# Design review: an antibody Fv against a DUF192 domain protein

Target, a DUF192 domain-containing protein from Bacillota: MKIRNISKSNVLVKNGMLADNFFTRFKGLMGKKELKKGEALCIKPCKGIHTFFMRFNIDAVFINKKGKVCKIIKNLRPWKIAPYVKEAEMVIELPKGAVDEFMIEIGDKIVFRNL

Starting Fv: VH: QVQLQQSGADLVRPGASVKLSCTASGFTDTEYHIHWVKQRPEQGLEWIGRIDPGDSDAKYAPKFQDKATLTADTSSNTAYLQLSSLTSEDTAVYYCGRLFEEASWGQGTTLTVSS VL: DIVMTQSQKLMSTSVGDRVSITCKASQIVNKFVAWYQQKPGQSPKPLIYLASNRHTGVPDRFTGSGSGTDFTLTINNVQSDDLADYFCLQHASTPYTFGAGTKLELK

This is the structural model for those sequences.
């Protein structure tokens, strides 16, 4: 699945994975060694995440029902629980540093191409 | 072909309000922003803001927060820039357009504020 | 606000020359810089997006380069049709901001 940031006019993710059922949403990135450049995990529906059993840091971008970025957490370490985000519909888990690399801001419009 | 047609030149008195229009045609994508830009010879190009026509969500440069109002009418593919409490500082050419990768600019609307 | 500085307001050149127009950001903008060409009485014409990608229909003699804070628009084999104003724009952070422009003229 390809992910674009309309507000920045760029491709954010070329090969996104979707976690949209109970098992995949619970598993997330648990046990994975890394998340490579251009990869992401999209979790939908989602209002909060954890990094238990993860082996690396991530950036987390929370998206509301309008497709807008509503929360950003940079460099989220393993063994943490992120704050609950009431308005979030989905979370994009990115390699650490991606938020800074792609200059992602609150209010940015994110669209998903199937994918 | 992609085109943005702007409303014609306008001459208005100080203290009035004006509503400039920008009609899009030839766009094949449904997710885009319309940006507005002010141009004066001495101050160059200034980004006023942008609107998401799909949900009428607008973002403004702080300088224009209390001067400009962006709206859109999806049934006519038209975006609007309303300028209030006009002064001589509002005399400029105003452009609408898509910026960045999908860049396309309208022809510009000359606004003159004179007593 | 991020200030985009085009240090040369005016550049004189000859047909066939190579010119480089620079743009410097006051903060890191990574690759989120666009370049526009504007002729008198006309709207800006898009040249470059995301620092280095040419828009459709832009001749190969226009190249964009740079990342971070320092950006360059290079015009090889300048043509008389290239005589115009050139503006950079950053879109890394709102408010989006333009450089003051560089005018390219014949000697």
């Amino acid at each position: 699945m390809k992910i674009r940031n309309i507000s920045k006019s760029n491709v954010l993710v070329k090969n996104g994975m979707l976690a949209d059922n109970f098992f995949t949403r619970f598993k997330g990135l648990m046990g994975k060694k890394e998340l490579k450049k251009g990869e992401a995990l999209c979790i939908k529906p989602c209002k909060g995440i954890h990094t238990f059993f993860m082996r690396f840091n991530i950036d987390a971008v929370f998206i509301n029902k309008k497709g807008k970025v509503c929360k950003i957490i940079k460099n989220l370490r393993p063994w943490k629980i992120a704050p609950y985000v009431k308005e979030a519909e989905m979370v994009i888990e990115l390699p650490k540093g991606a938020v800074d690399e792609f200059m992602i801001e609150i209010g940015d419009k994110i669209v998903f191409r199937n994918l | 072909q992609v085109q943005l047609q702007q409303s014609g030149a306008d001459l208005v008195r100080p203290g009035a309000s004006v509503k400039l229009s920008c009609t899009a045609s030839g766009f094949t994508d449904t997710e885009y922003h319309i940006h507005w830009v002010k141009q004066r010879p001495e101050q160059g190009l200034e980004w006023i803001g942008r609107i998401d026509p799909g949900d009428s969500d607008a973002k403004y440069a702080p300088k224009f927060q209390d001067k400009a109002t962006l709206t859109a009418d999806t049934s006519s593919n038209t975006a609007y820039l309303q300028l209030s409490s006009l002064t001589s500082e509002d005399t400029a050419v105003y452009y609408c357009g898509r910026l960045f990768e999908e860049a396309s600019w309208g022809q510009g609307t000359t606004l003159t504020v004179s007593s | 606000d991020i200030v985009m500085t085009q240090s040369q307001k005016l550049m004189s050149t000859s047909v066939g020359d190579r010119v480089s127009i620079t743009c410097k950001a006051s903060q890191i903008v990574n690759k989120f810089v666009a370049w526009y060409q504007q002729k008198p009485g006309q709207s800006p014409k898009p040249l470059i997006y995301l620092a280095s990608n040419r828009h459709t229909g832009v001749p190969d003699r226009f190249t964009g380069s740079g990342s971070g804070t320092d950006f360059t628009l290079t015009i090889n084999n300048v043509q008389s049709d290239d005589l115009a104003d050139y503006f950079c724009l950053q879109h890394a952070s709102t408010p989006y901001t333009f450089g003051a422009g560089t005018k390219l003229e014949l000697k």

The site joins two stretches of the target, Arg4 to Asn10 and Asp100 to Arg113, with Lys66 and Lys68 alongside. Binder residues carry the prefix H: for the heavy chain or L: for the light chain, and target residues have none. Numbering is sequential along each chain and follows no antibody scheme.

In the starting design, acidic heavy-chain residues meet the target's basic ones: H:Glu31 pairs with Lys109, H:Glu101 with Arg4, and H:Asp52, H:Asp55 and H:Asp57 with Lys68. The light chain covers Lys8, Asn10, Phe102 and Met103.

All structures and binding effects described here are computed, and none has been measured. Each step is compared with the parent sequence, the best design up to that point.

## 1. L: phenylalanine 32 to proline

Changing L: phenylalanine 32 to proline in CDR-L1 is predicted to be strongly deleterious, and the parent sequence stands. The phenyl ring lies against Lys8, Asn10, Phe102 and Met103, bridging both stretches of the site. With proline, the model cannot place the binder reliably, so there are no new contacts to interpret. Losing the ring is a likely cause, although proline may also distort the loop.

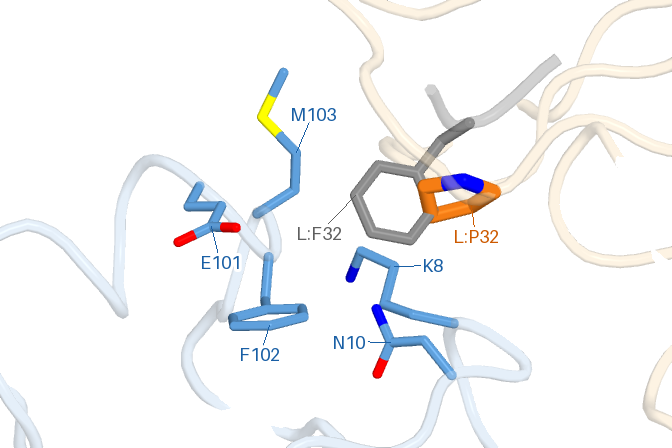
L: phenylalanine 32 to proline, with the old side chain in gray, the new one in orange, and target residues including Lys8, Asn10, Phe102 and Met103 in blue. Each close-up shows one of several predicted models, with close polar atoms joined by dashes; the discussion ignores those that don't recur across predictions.

## 2. H: aspartate 57 to glutamine

In CDR-H2, H: aspartate 57 to glutamine scores about level with the parent sequence and is not kept. A salt bridge to Lys68 becomes a hydrogen bond. Elsewhere, H:His33 and H:Asp52 gain packing against Lys109, which loses its salt bridge to H:Glu31. The charge at H:57 is probably dispensable because H:Asp52 and H:Asp55 still pair with Lys68.

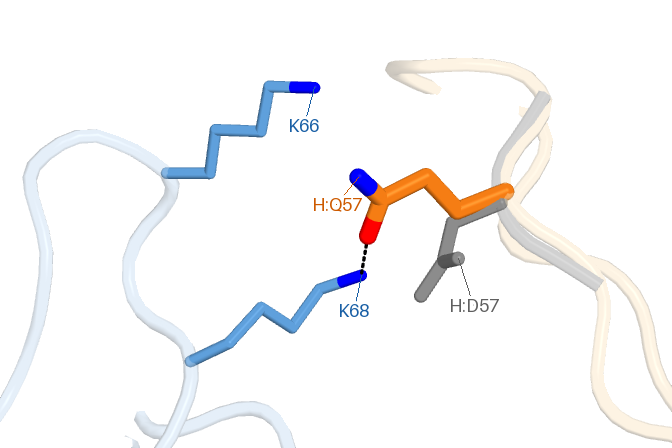
H: aspartate 57 to glutamine, beside target Lys66 and Lys68.

## 3. H: aspartate 57 to leucine

The mutation H: aspartate 57 to leucine is predicted to be neutral, so aspartate stays. Leucine gives up the salt bridge and only grazes Lys66 and Lys68, while H:Glu31 switches partners from Lys109 to Arg113. Acidic, polar and hydrophobic side chains all fare alike, which suggests that this position contributes little on its own.

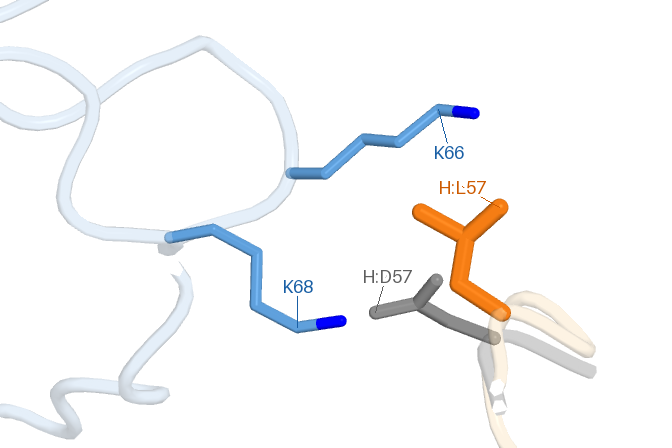
H: aspartate 57 to leucine, with target Lys66 and Lys68.

## 4. L: phenylalanine 32 to tyrosine

With L: phenylalanine 32 to tyrosine, the design comes out behind in the prediction and is set aside. The ring still meets Asn10, Phe102 and Met103, and it adds hydrogen bonds to Asn10 and the Phe102 backbone. However, it no longer packs against Lys8, and H:Glu31 loses contact with Ile6. Accommodating the hydroxyl may shift the ring at a cost that the new bonds do not repay.

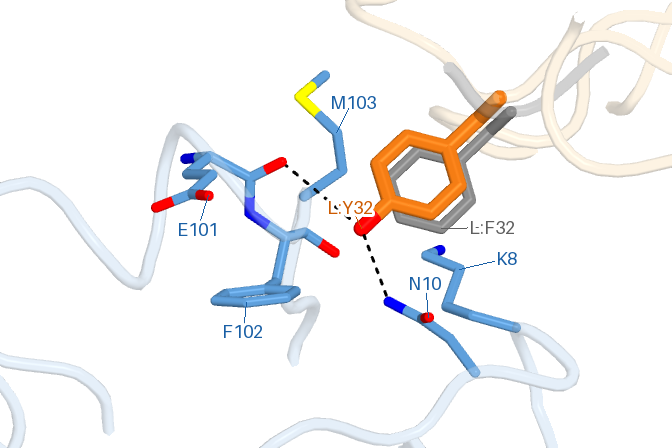
L: phenylalanine 32 to tyrosine, among target Lys8, Asn10, Phe102 and Met103.

## 5. L: histidine 91 to tyrosine

The modelled interface improves with L: histidine 91 to tyrosine in CDR-L3, and the mutation enters the parent sequence. Histidine hydrogen-bonds to the Lys8 backbone, whereas tyrosine packs against that residue. Hydrogen bonds form between H:His33 and Ser7 and between L:Thr94 and Glu105, while those from H:Glu101 to Ser9 and from L:Tyr96 to Ser7 disappear. Lysine's long hydrocarbon stem is a good partner for an aromatic ring, which may explain the gain together with these rearrangements.

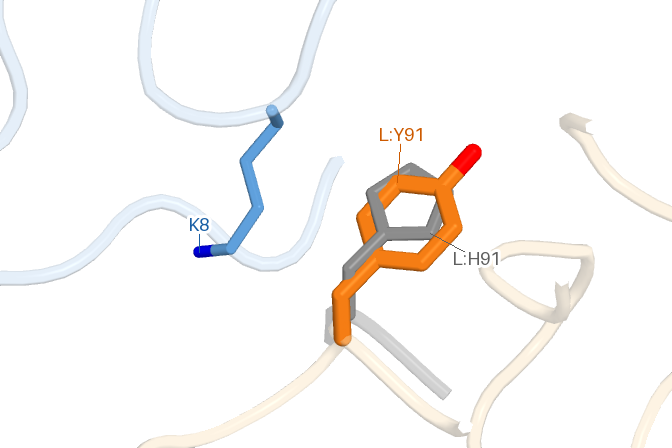
L: histidine 91 to tyrosine, next to target Lys8.

## 6. H: glutamate 101 to leucine

In CDR-H3, H: glutamate 101 to leucine scores far below the parent sequence and is dropped. The salt bridge to Arg4 gives way to packing against Ser9. The hydrogen bonds from H:His33 to Ser7 and from L:Ala92 to Lys8 also go. Leucine offers nothing to the arginine's charge, and that pairing probably helps to hold the neighbouring target segment in place against the binder.

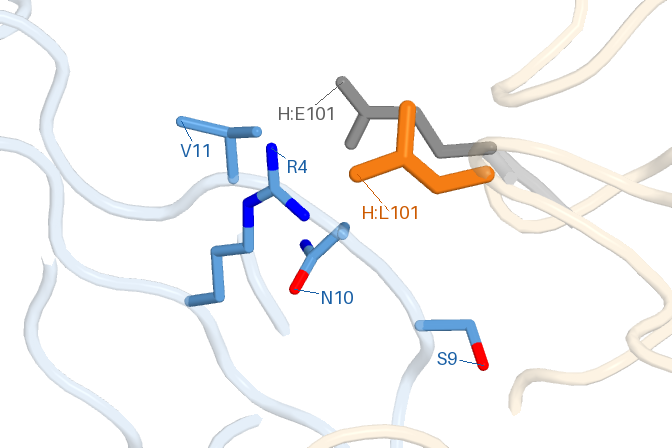
H: glutamate 101 to leucine near target Arg4, Ser9, Asn10 and Val11, with the old binder superimposed on the new pose.

## 7. H: tyrosine 32 to tryptophan and L: phenylalanine 32 to serine

Combining H: tyrosine 32 to tryptophan in CDR-H1 with L: phenylalanine 32 to serine makes the Fv much less likely to bind, by the model. Neither is retained. At H:32, both rings only skim Ile6. Serine at L:32 keeps just a faint contact with Met103, and the heavy chain loses packing against Ile6 and Ser7 despite some gains elsewhere. Given steps 1 and 4, the missing phenyl ring is the likelier cause, but this step does not separate the mutations.

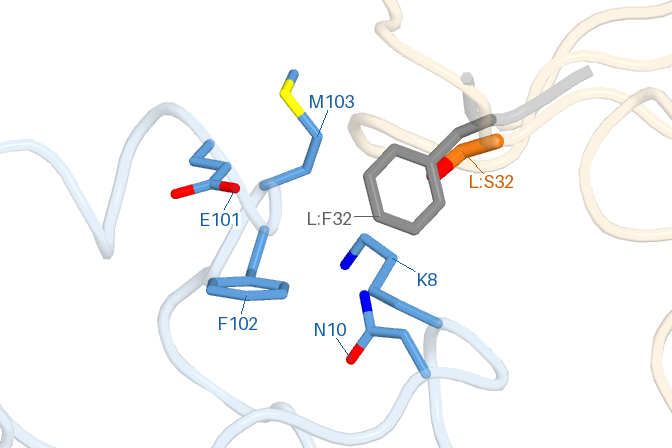
L: phenylalanine 32 to serine, with target Lys8, Asn10, Phe102 and Met103.

## 8. H: phenylalanine 100 to tryptophan

The modelled interface deteriorates with H: phenylalanine 100 to tryptophan in CDR-H3, so phenylalanine remains. The original ring rests on Ser9. The larger indole brushes the whole run from Ile6 to Ser9 without settling against any of it, which suggests that its shape fits this surface less well.

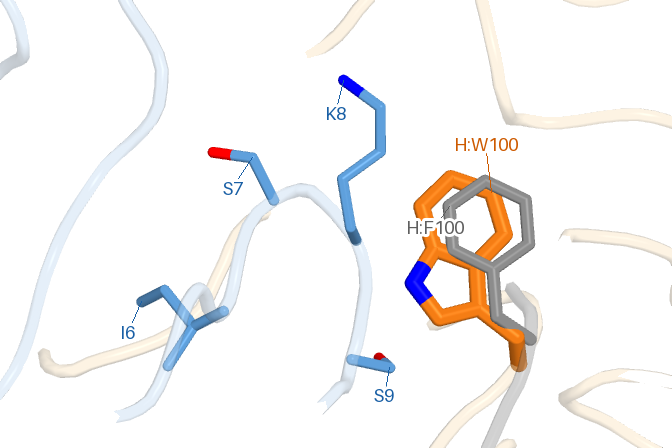
H: phenylalanine 100 to tryptophan, along target Ile6, Ser7, Lys8 and Ser9.

## 9. H: tyrosine 32 to lysine and L: serine 93 to arginine

Together, H: tyrosine 32 to lysine and L: serine 93 to arginine come out ahead in the prediction, and both are carried forward. The lysine, like the tyrosine, hardly reaches Ile6. In CDR-L3, serine has only a marginal contact with Glu105, while arginine lies against Met103 and Glu105 and hydrogen-bonds to the Met103 backbone. H:Glu31 gains a salt bridge to Arg113 but loses its packing against Ile6.

The reach of L:Arg93 may outweigh the repulsion expected from nearby Lys8. Neither mutation is tested alone, however, so the credit belongs to the pair.

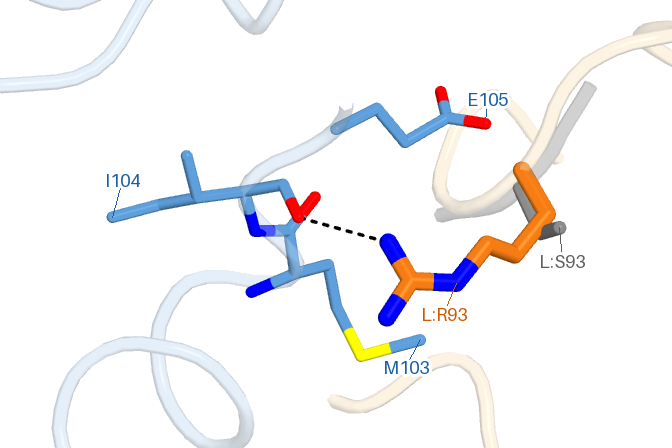
L: serine 93 to arginine, beside target Met103, Ile104 and Glu105.

## 10. H: leucine 99 to valine

Shortening H: leucine 99 to valine in CDR-H3 is predicted to be deleterious, and leucine is kept. Either side chain makes only slight contact with Ser9, so the contacts do not explain the result. An effect of the β-branched valine on loop shape is one possibility.

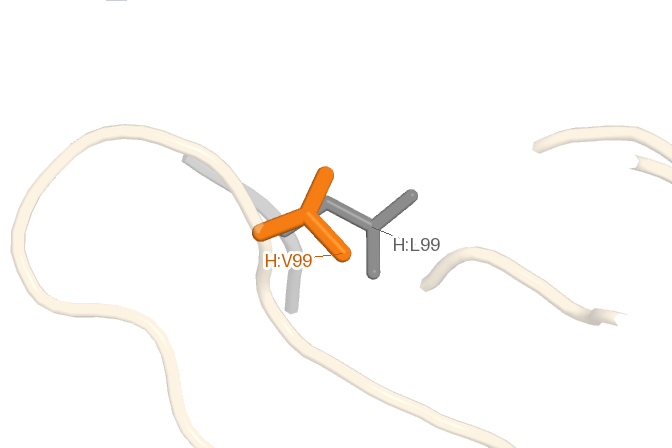
H: leucine 99 to valine, with no target residue near enough to be drawn.

## 11. H: histidine 33 to leucine

In CDR-H1, H: histidine 33 to leucine scores above the parent sequence and is adopted. Leucine still packs against Ser7 but gives up histidine's hydrogen bond to it, along with the contact with Lys109. Its neighbours gain: H:Glu31 returns to Ile6 and forms a backbone hydrogen bond with Lys109, and H:Asp52 packs against Lys68. The benefit may therefore come from better seating of the surrounding loops.

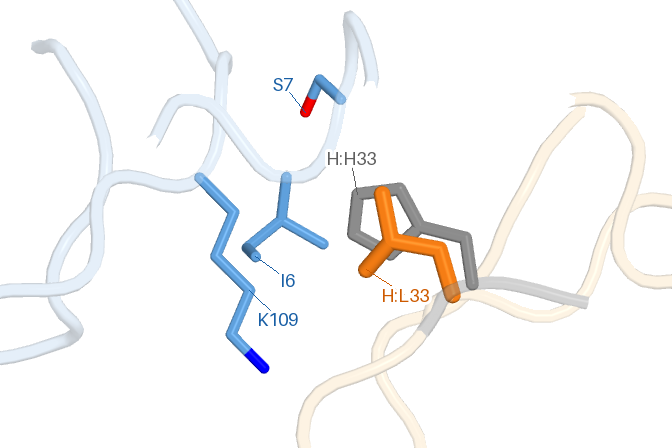
H: histidine 33 to leucine, with target Ile6, Ser7 and Lys109.

## 12. L: tyrosine 91 to tryptophan

Enlarging L: tyrosine 91 to tryptophan comes out about even in the prediction, and tyrosine stays. Tryptophan preserves the packing against Lys8 and adds a hydrogen bond to its backbone. In exchange, the design loses contacts present in the current parent sequence: the salt bridge from H:Lys59 to Glu105 and the restored backbone hydrogen bond between H:Glu101 and Ser9. Gains and losses appear to cancel.

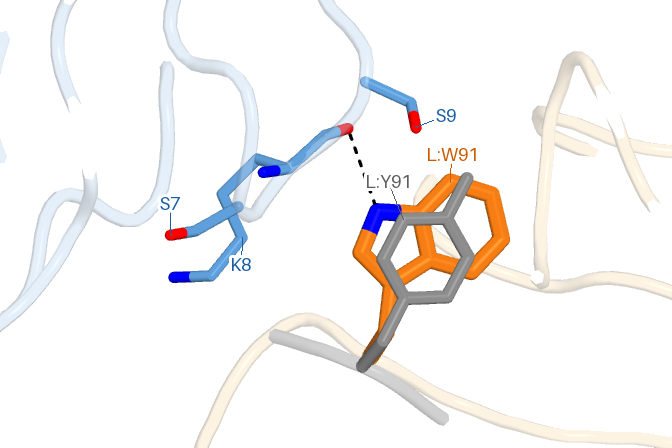
L: tyrosine 91 to tryptophan, near target Ser7, Lys8 and Ser9.

## 13. H: phenylalanine 100 to arginine

With H: phenylalanine 100 to arginine, the design falls far behind in the prediction and is discarded. In this parent sequence, the phenyl ring touches Ser7 and Ser9 only lightly. Arginine packs against Ser9 and hydrogen-bonds to the Ser7 backbone, while H:Glu31 loses its backbone bond with Lys109. These changes hardly account for so large a drop. Plausible causes are the added positive charge near a segment bearing Arg4 and Lys8, or the loss of a ring that supports the loop.

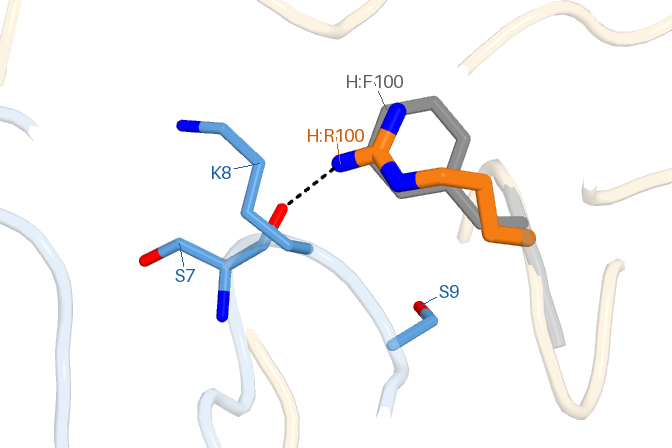
H: phenylalanine 100 to arginine, facing target Ser7, Lys8 and Ser9.

## 14. H: glutamate 101 to aspartate

The mutation H: glutamate 101 to aspartate is predicted to be neutral, leaving the parent sequence unchanged. The shorter acid still forms the salt bridge to Arg4. It also packs against Ser9 and hydrogen-bonds to it, in place of glutamate's backbone bond. Read with step 6, this suggests that negative charge matters more here than side-chain length.

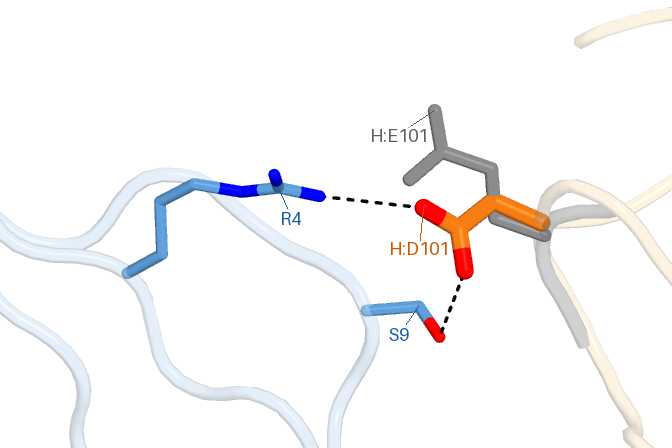
H: glutamate 101 to aspartate, with target Arg4 and Ser9.

## 15. L: valine 29 to isoleucine and L: tyrosine 91 to aspartate

Pairing L: valine 29 to isoleucine in CDR-L1 with L: tyrosine 91 to aspartate leaves the Fv less likely to bind, by the model, and neither is kept. Both residues at L:29 sit at the fringe of Met103. Aspartate at L:91 abandons the packing against Lys8 and hydrogen-bonds to Ser9, forming no salt bridge with the lysine. Some packing is gained elsewhere, but H:Glu31 loses its contacts with Ile6 and Lys109. Removal of the aromatic ring is the more plausible cause, though it is not isolated.

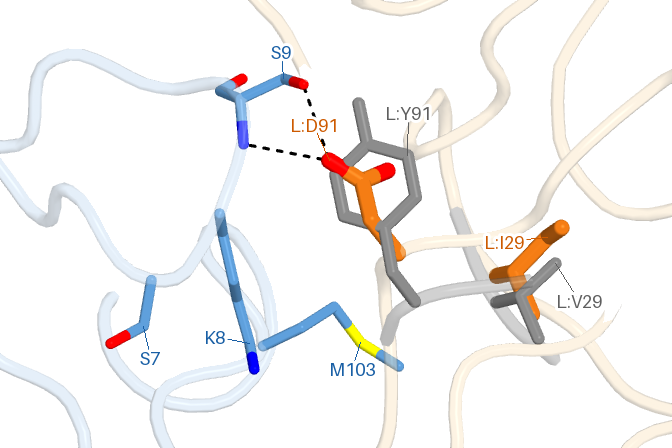
L: tyrosine 91 to aspartate and L: valine 29 to isoleucine, with target Ser7, Lys8, Ser9 and Met103.

## The resulting design

The best design is the one from step 11: VH: QVQLQQSGADLVRPGASVKLSCTASGFTDTEKLIHWVKQRPEQGLEWIGRIDPGDSDAKYAPKFQDKATLTADTSSNTAYLQLSSLTSEDTAVYYCGRLFEEASWGQGTTLTVSS VL: DIVMTQSQKLMSTSVGDRVSITCKASQIVNKFVAWYQQKPGQSPKPLIYLASNRHTGVPDRFTGSGSGTDFTLTINNVQSDDLADYFCLQYARTPYTFGAGTKLELK

It carries L: histidine 91 to tyrosine, H: tyrosine 32 to lysine, L: serine 93 to arginine and H: histidine 33 to leucine. It scores far above the starting Fv, and its interface is predicted with confidence.

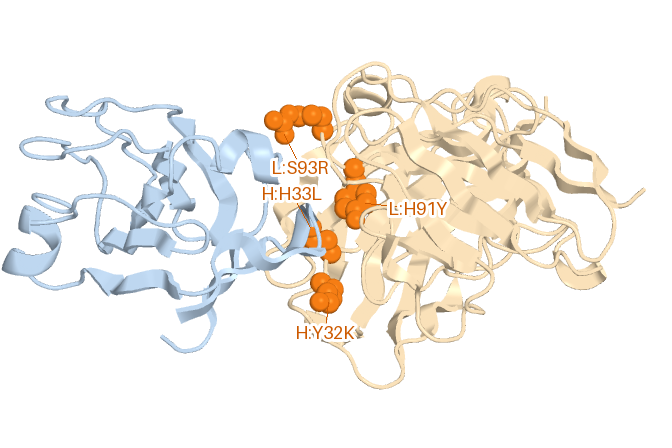
The final complex, with the target in pale blue, the binder in pale orange and the side chains that differ from the start as orange spheres.

## What this target wants from a binder

On the light chain, the predictions favor aromatic packing around Lys8. Phenylalanine is preferred at L:32, where it also reaches Asn10, Phe102 and Met103, and either tyrosine or tryptophan serves at L:91. Arginine at L:93, lying against Met103, is favored in combination with lysine at H:32, even though each sits near a positive target residue.

On the heavy chain, they favor acids facing the target's basic residues, most clearly glutamate or aspartate at H:101 for Arg4. H:Glu31, H:Asp52 and H:Asp55 meet the patch formed by Lys68, Lys109 and Arg113, although none of them is tested by mutation. H:57 tolerates glutamine or leucine. Near Ser7 and Ser9, the preferred side chains are hydrophobic: leucine at H:33 and H:99, and phenylalanine at H:100.

The predictions argue against replacing L:Phe32, removing the charge at H:101, shortening H:Leu99 to valine, or placing tryptophan or arginine at H:100. An added hydrogen bond is a poor guide on this surface, since several variants that gain one score lower, while the favored mutations at L:91 and H:33 each give one up.